# Reshaping a minibinder against an HNH nuclease domain protein

The target is an HNH nuclease domain-containing protein from Mycoplasmopsis felis: MKINLDNALKLWRLRYGNESEIQDYTGKWIKRDHYEGSGISSDYVWNIDHLIPKSRGGGDNQDNLVICHVETNEEKADRTSWIGYDADGDWINLQINRKRIINQDTREVLYDPKWYKQKYRIQIRQTQQN

The starting minibinder has 77 residues: QPELFPLLQRQRENRRVAEAAVKTNPEIAAAYERAKELKASAPGGDLRLYGRLARRLVRAELRKQGLPASVVSALPV

Co-folded model of the target and the binder:
């Protein structure tokens, strides 16, 4: 299921403010205006992943949503331990640990939902057309 | 100053340093232009492969010029 553009952009603003470009947790660059399905074909297309996959009981709650490059999402799929790739194509040994994403080799925390403390809850609506 | 998560603030600062290097160092500027040409030439718009090659080309030059890894990784290509 895909989150509609309006809610995706609200989530982006909540996490990144007015930033037009950021790096996801693997270091790949994404551009705010290049949400998947926007009609733009680029190296900066992003979508929204579930930290805990839906197939493993993950919900659509805001705390479980991760903004990332479409390739980062594909590399993770529904896995909780996987090989991802940075912007240079070098692989990263990744794991979900205690609702965080870590580098299994270095044990560095690469993504923690608590970093994005939420002053409010947004209403998340998923698009029916995707 | 916007209230940003400190990691994002550091990314912005490193990116500004990398972008300044592109503007002021002729070797980096040349690599950057070559990288853009490589992406533009991608057959069928295969940006996954050609984007990766372009990034490696620019980042190799940034490393050669002695920029730290945090700055090298911060340049969008």
């Amino acid at each position: 299921m895909k989150i509609n553009l309006d809610n995706a952009l609200k989530l982006w603003r909540l996490r990144y403010g007015n930033e037009s470009e950021i790096q996801d947790y693997t270091g790949k660059w994404i551009k705010r205006d290049h949400y998947e399905g926007s009609g733009i074909s680029s190296d900066y297309v992003w979508n929204i992943d579930h930290l805990i996959p839906k197939s493993r009981g993950g919900g659509d709650n805001q705390d479980n949503l991760v903004i990332c490059h479409v390739e980062t999402n594909e590399e993770k799929a529904d896995r909780t331990s996987w090989i991802g790739y940075d912007a240079d194509g070098d692989w990263i040994n990744l794991q979900i640990n205690r609702k965080r994403i870590i580098n299994q080799d270095t044990r560095e925390v690469l993504y923690d939902p608590k970093w994005y403390k939420q002053k409010y809850r947004i209403q998340i609506r998923q698009t029916q057309q995707n | 100053q916007p209230e940003l998560f400190p990691l994002l603030q550091r990314q912005r600062e490193n990116r500004r340093v990398a972008e300044a290097a592109v503007k002021t160092n002729p070797e980096i500027a040349a690599a950057y232009e070559r990288a853009k040409e490589l992406k533009a030439s991608a057959p069928g718009g295969d940006l996954r492969l050609y984007g990766r090659l372009a990034r490696r080309l620019v980042r190799a030059e940034l490393r050669k010029q002695g920029l730290p890894a945090s700055v090298v990784s911060a340049l969008p290509v």

The site on the target mixes acidic and aromatic side chains. The binder's first helix faces target Tyr16, Glu19 and a strand surface bearing Glu21, Gln23 and Trp29. Its third helix meets the target's Ser42–Tyr44 loop, Glu71 and the region from Ala87 to Asp90, while its tail reaches target Trp29 and Tyr44.

All structures and outcomes here are computational predictions, and none comes from an assay. Each design mutates the best binder so far, called the incumbent, and is compared with it. Only a design that ranks higher is carried forward.

## Design 1: Gln11Leu/Arg12Asn

In the first helix, Gln11 hydrogen bonds to the backbone of target Gln23, and Arg12 forms a salt bridge with target Glu19. The double mutant ranks lower than the starting design and cannot be placed reliably on the target. Leucine has no side-chain hydrogen bond donor and asparagine has no charge, so either loss could be responsible.

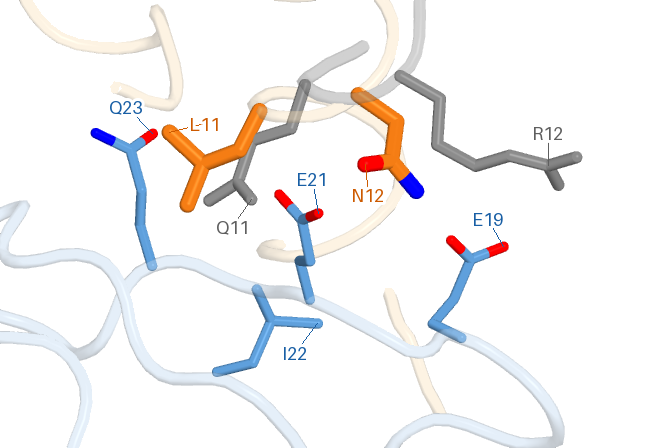
Gln11Leu/Arg12Asn near target Glu19, Glu21, Ile22 and Gln23, with old side chains gray, new ones orange and target residues blue. Here and below, any dashes link polar atoms that lie close in one sampled model; only those that persist from model to model count as bonds in the text.

## Design 2: Leu47Phe

Leu47, in the third helix, rests against target Ser42. With phenylalanine here, the design scores level with the incumbent. The ring also reaches target Ser41 and Asp43, but this polar loop probably offers little reward for extra hydrophobic surface.

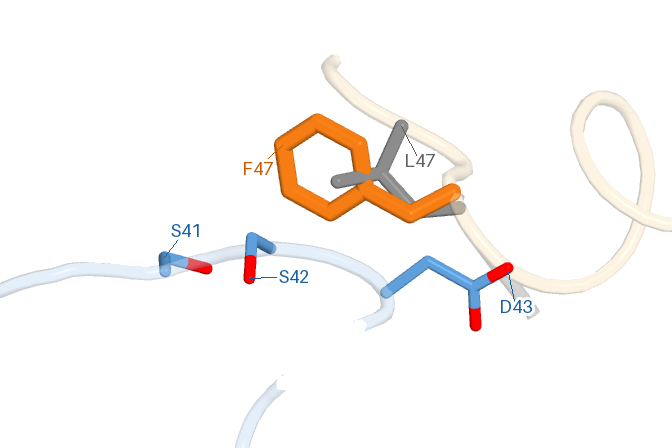
Leu47Phe beside target Ser41, Ser42 and Asp43.

## Design 3: Arg55Lys

Arg55, also in the third helix, forms a salt bridge with target Asp43, lies against target Ala87 and hydrogen bonds to its backbone. Lysine is predicted to impair binding, and the complex has no dependable model. Since the charge is preserved, the likely requirement is arginine's long reach and branched guanidinium group, which can engage two target loops at once.

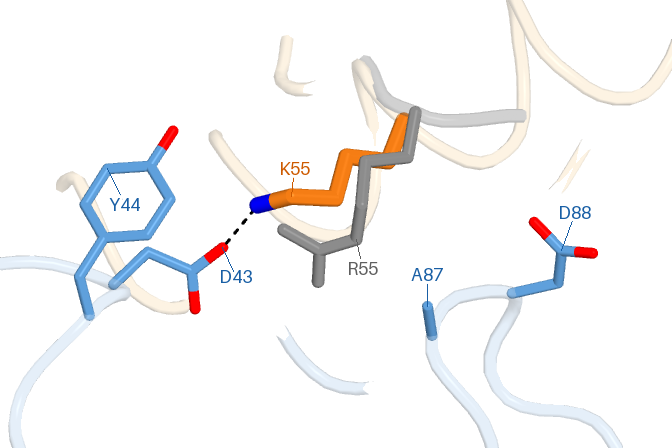
Arg55Lys with target Asp43, Tyr44, Ala87 and Asp88.

## Design 4: Ser73Arg

Ser73, in the fourth helix, hydrogen bonds to target Gln23 through its backbone. Arginine leaves the ranking essentially unchanged. The bond persists, as a main-chain interaction can when the side chain is swapped, and binder Leu8 picks up a contact with target Glu19 to no evident benefit.

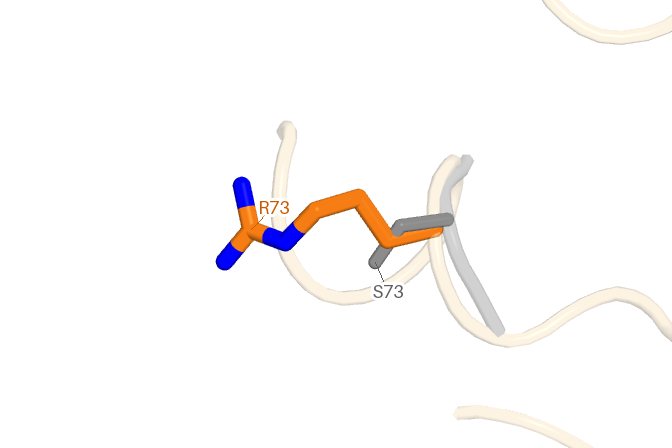
Ser73Arg, with no target residue near enough to be drawn.

## Design 5: Arg59Lys/Leu75Phe

Arg59 in the third helix pairs with target Asp88, and Leu75 in the tail only grazes target Trp29. This combination is inferior by the score, and its placement is uncertain. Lysine may make a poorer contact with the aspartate, or phenylalanine may crowd the tail, but the two effects cannot be separated.

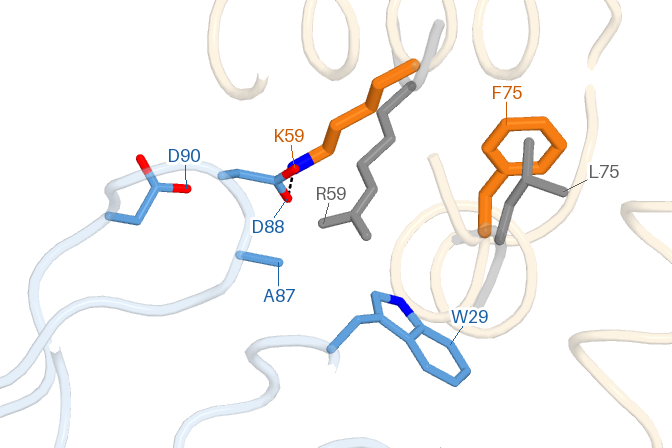
Arg59Lys/Leu75Phe with target Trp29, Ala87, Asp88 and Asp90.

## Design 6: Leu7Trp

Leu7, in the first helix, makes marginal contact with target Trp115. The tryptophan variant ranks about equally with the incumbent. Its indole settles against target Gln23, suggesting that this position has room for bulk but gains little from it.

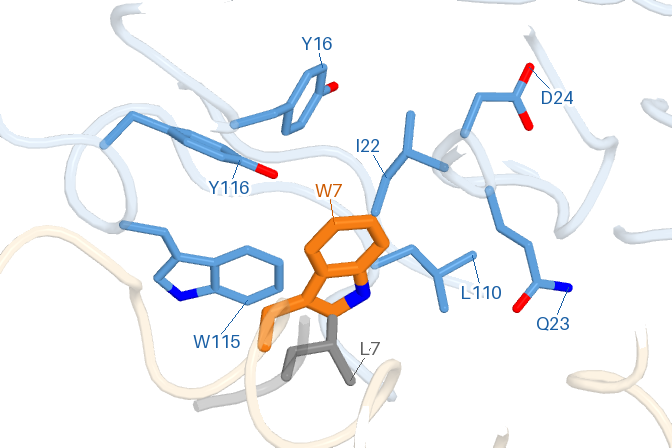
Leu7Trp among target Tyr16, Ile22, Gln23, Asp24, Leu110, Trp115 and Tyr116.

## Design 7: Lys39Glu

From the second helix, Lys39 hydrogen bonds to target Tyr44. The glutamate variant is expected to be a weaker binder, and no trustworthy pose emerges. Reversing the charge removes a donor and puts a carboxylate near target Asp43, where repulsion is plausible.

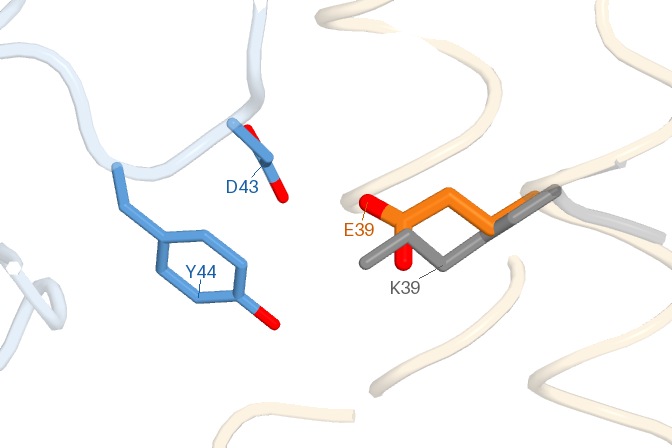
Lys39Glu, superimposed on the incumbent's pose, near target Asp43 and Tyr44.

## Design 8: Arg59Gln

Here Arg59, the salt-bridge partner of target Asp88, is replaced on its own. The design scores below the incumbent and lacks a well-defined binding mode. Glutamine gives up the ion pair and probably offers too little contact surface in exchange.

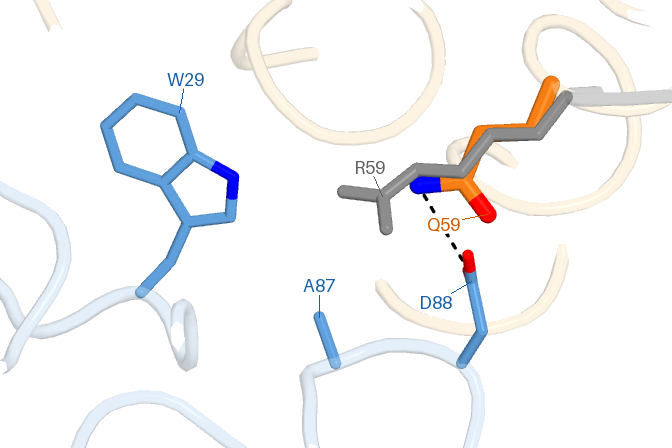
Arg59Gln with target Trp29, Ala87 and Asp88.

## Design 9: Leu8Ile/Leu47Ile

Leu8 in the first helix touches target Tyr16, and Leu47 touches target Ser42. Changing both to isoleucine makes no appreciable difference to the score. Ile8 adds contacts with target Glu19 and Ile22, while Ile47 adds target Ser41 and Asp43. As with Phe47, touching more residues does not by itself raise the rank.

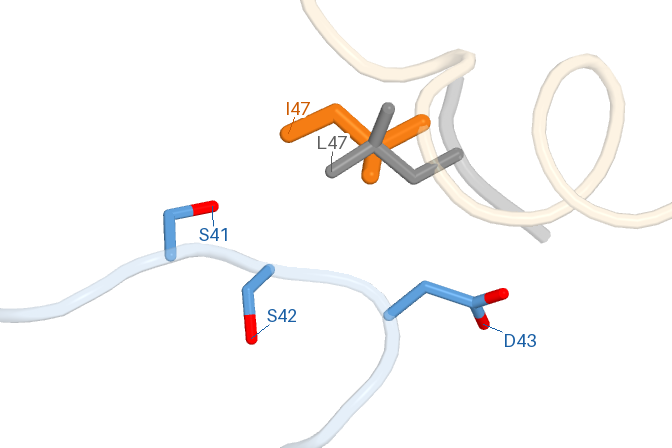
Leu47Ile against target Ser41, Ser42 and Asp43.

## Design 10: Arg12Glu/Leu47Thr/Arg48His/Arg55Tyr

Arg12, Arg48 and Arg55 form salt bridges with target Glu19, Glu71 and Asp43, respectively, and Leu47 lies against target Ser42. The mutant ranks lower, with no convincing placement. Stripping so much positive charge from a surface that faces carboxylates is a likely cause, although no single mutation can be blamed.

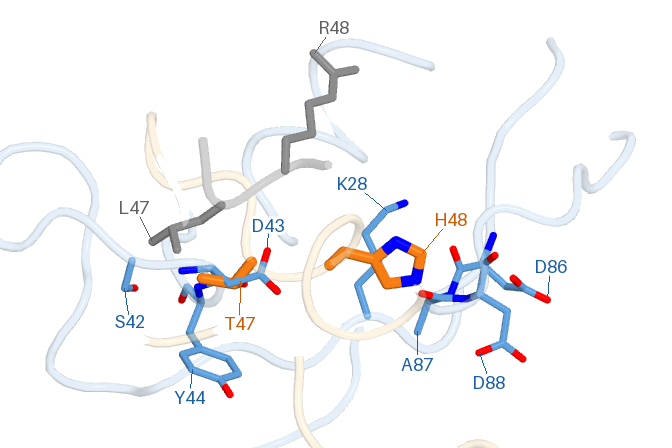
Arg48His and Leu47Thr, overlaid on the incumbent's pose, with target Lys28, Ser42, Asp43, Tyr44, Asp86, Ala87 and Asp88.

## Design 11: Leu47Ile/Pro76Leu

Leu47 contacts target Ser42, and Pro76 in the tail sits against target Trp29. This design is far superior by the score and becomes the incumbent, carrying both mutations forward.

Ile47 simply keeps the Ser42 contact. Leu76 spans target Glu21, Trp29 and Tyr44, and the backbone of binder Leu75 gains a hydrogen bond to Trp29. Leucine supplies a nonpolar surface suited to aromatic rings, and removing proline may free the tail to settle. Position 76 is therefore the likelier source of the gain, though Pro76Leu is not tested alone.

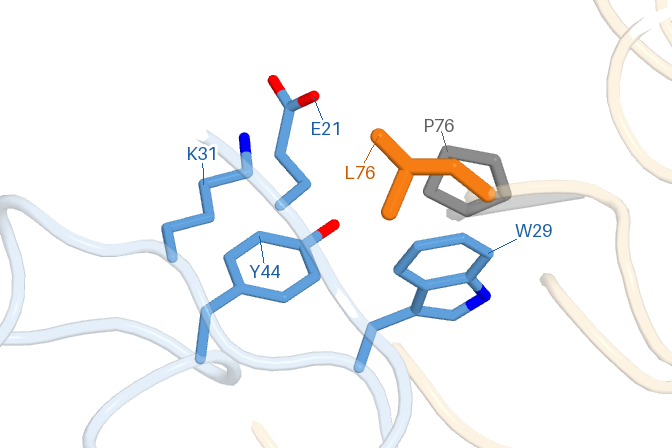
Pro76Leu with target Glu21, Trp29, Lys31 and Tyr44.

## Design 12: Leu76Ile

Leu76, now nestled against target Glu21, Trp29 and Tyr44, is exchanged for its isomer. The mutation is predicted to impair binding. Isoleucine touches the same residues, but the backbone bond from binder Leu75 to Trp29 disappears. New contacts from binder Leu8 to target Tyr16 and binder Lys39 to target Asp43 do not compensate. Branching next to the backbone may hold the tail in a less suitable shape.

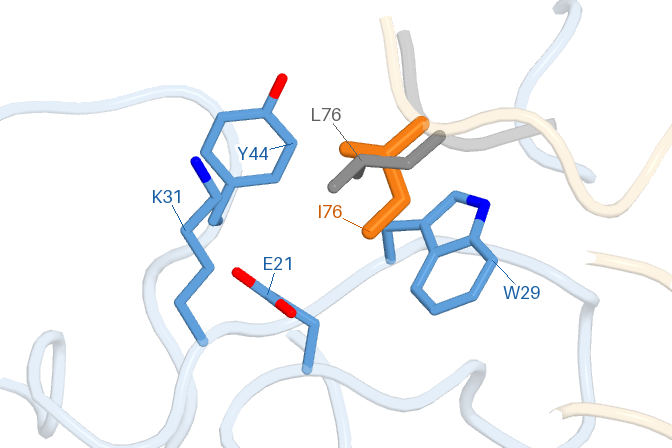
Leu76Ile beside target Glu21, Trp29, Lys31 and Tyr44.

## Design 13: Leu4Glu/Arg52Lys/Ala74Leu/Leu76Asn

Leu4, near the N-terminus, has no persistent target contact, and Arg52 in the third helix touches target Asp88. Ala74 in the fourth helix brushes target Gln23 and Trp29, while Leu76 occupies the aromatic patch. Together the mutations score far below the incumbent.

Glu4 and Leu74 add nothing evident. Lys52 gains a salt bridge with target Glu71 and Asn76 a hydrogen bond to target Glu21, yet the Leu75 backbone bond is lost again. A polar amide may be a poor match for target Trp29 and Tyr44, though the other mutations could contribute.

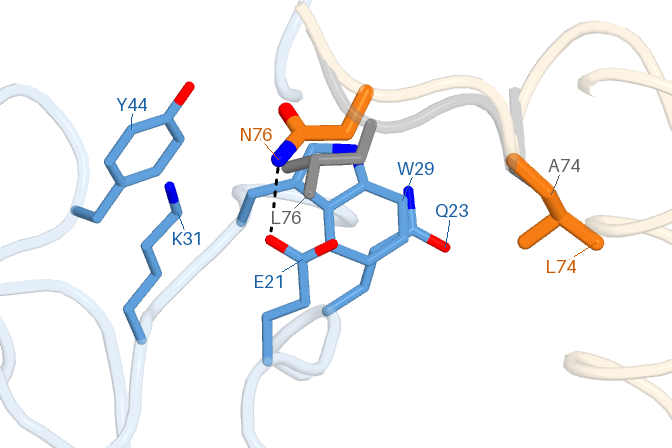
Leu76Asn and Ala74Leu near target Glu21, Gln23, Trp29, Lys31 and Tyr44.

## Design 14: Arg59Phe

Arg59 still forms its salt bridge with target Asp88. The phenylalanine variant ranks higher and takes over as incumbent. Its ring lies against Asp88, so the ion pair is dispensable in this background. A broad, flat side chain may cover the loop better than lysine or glutamine could, although those were tried before Ile47 and Leu76 were in place.

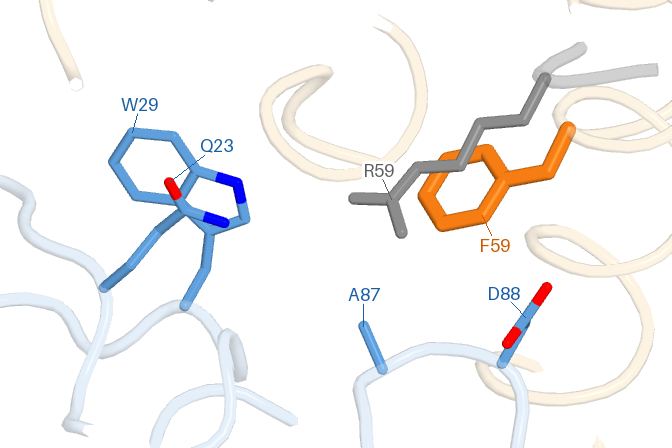
Arg59Phe with target Gln23, Trp29, Ala87 and Asp88.

## Design 15: Arg55His/Val77Gln

Arg55 links target Asp43 and Ala87, while the terminal Val77 hydrogen bonds through its backbone to target Tyr44. The result is expected to be a much weaker binder, and its pose is unresolved. Histidine is short and mostly neutral, so it probably cannot maintain the link. The effect of Gln77 is unknown.

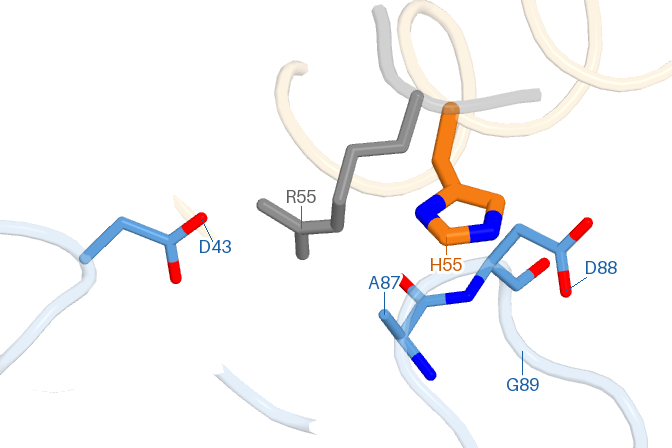
Arg55His, superimposed on the incumbent's pose, with target Asp43, Ala87, Asp88 and Gly89.

## Design 16: Arg15Tyr/Arg55Ile

Arg15 in the first helix pairs with target Glu21 and leans on target Trp29, and Arg55 bridges target Asp43 and Ala87. Replacing both ranks far lower and leaves no credible pose. Neither new side chain can form a salt bridge. The loss fits the earlier results at position 55, but Tyr15 may share the blame.

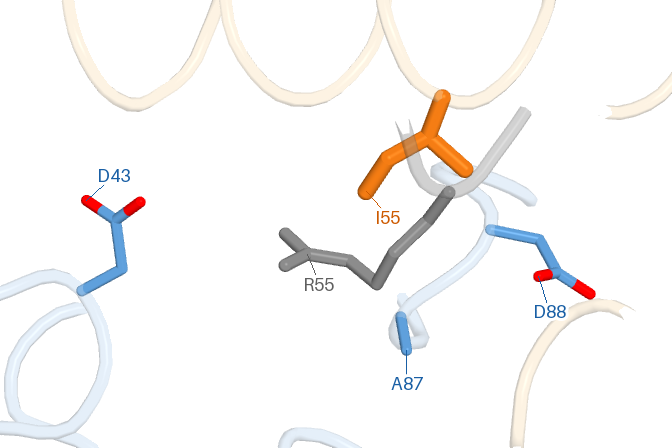
Arg55Ile near target Asp43, Ala87 and Asp88.

## Design 17: Phe5Pro/Leu7Ile/Arg56Lys/Gln65His

In the incumbent, Phe5 near the N-terminus and Gln65 in the third helix make no lasting target contact, and Leu7 skims target Tyr116. Arg56, also in the third helix, lies against target Asp88, hydrogen bonds to its backbone and pairs with target Asp90. The combination is predicted to improve binding and becomes the incumbent.

The pose shifts. Pro5 meets target Trp115 and Tyr116, Ile7 meets Trp115, and binder Gln1 hydrogen bonds to the backbone of target Tyr16 and Asn18. Lys56 keeps only the backbone bond, His65 stays clear of the target, and binder Gln11 loses its hydrogen bond to target Gln23. A better-seated N-terminus may outweigh these losses, but no mutation can be credited individually.

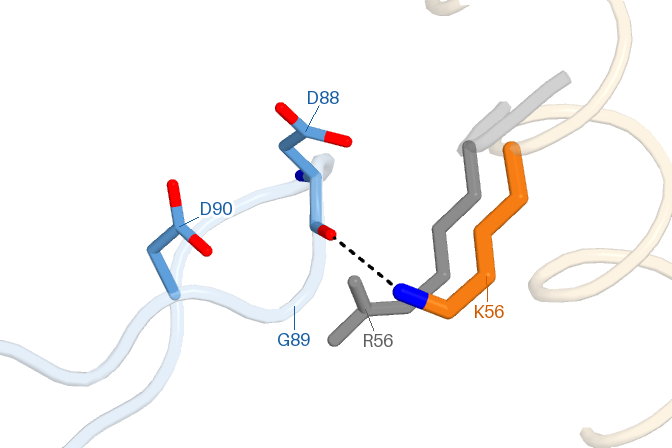
Arg56Lys with target Asp88, Gly89 and Asp90.

## The final design

Design 17 is the best overall, ranking far above the start with a confidently predicted interface. It carries Phe5Pro/Leu7Ile/Leu47Ile/Arg56Lys/Arg59Phe/Gln65His/Pro76Leu.

Its sequence is: QPELPPILQRQRENRRVAEAAVKTNPEIAAAYERAKELKASAPGGDIRLYGRLARKLVFAELRKHGLPASVVSALLV

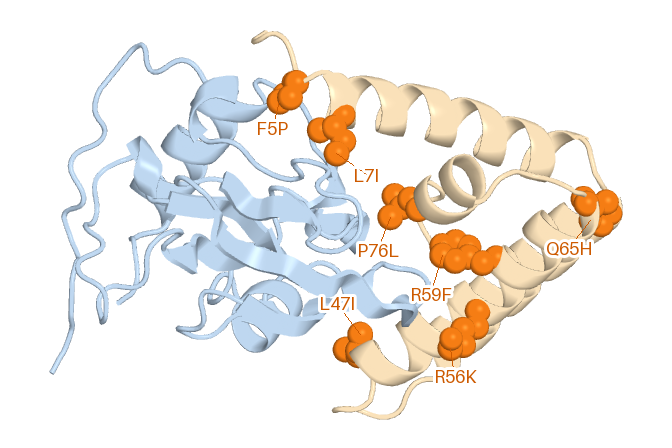
The final complex, with the target pale blue, the binder pale orange and side chains that differ from the start as orange spheres.

## What this target wants from a binder

The predictions favor positive side chains facing the target's carboxylates. The clearest case is binder Arg55, bridging target Asp43 and Ala87, where even lysine falls short. Binder Lys39 also appears worth keeping beside target Tyr44. Binder Arg12, Arg15, Arg48 and Arg63 make further salt bridges, though their individual value is untested.

Nonpolar side chains are favored at selected places: leucine at binder position 76 against target Trp29 and Tyr44, with the Leu75 backbone bond intact, and phenylalanine at 59 against target Ala87 and Asp88. Binder Pro5 and Ile7 near target Trp115 are favored only as part of a group, while positions 47 and 73 tolerate the single substitutions tried.

The changes to avoid are replacing Arg55, putting an acid at 39 or glutamine at 59, branching next to the backbone at 76, probably making that position polar, and removing several arginines together.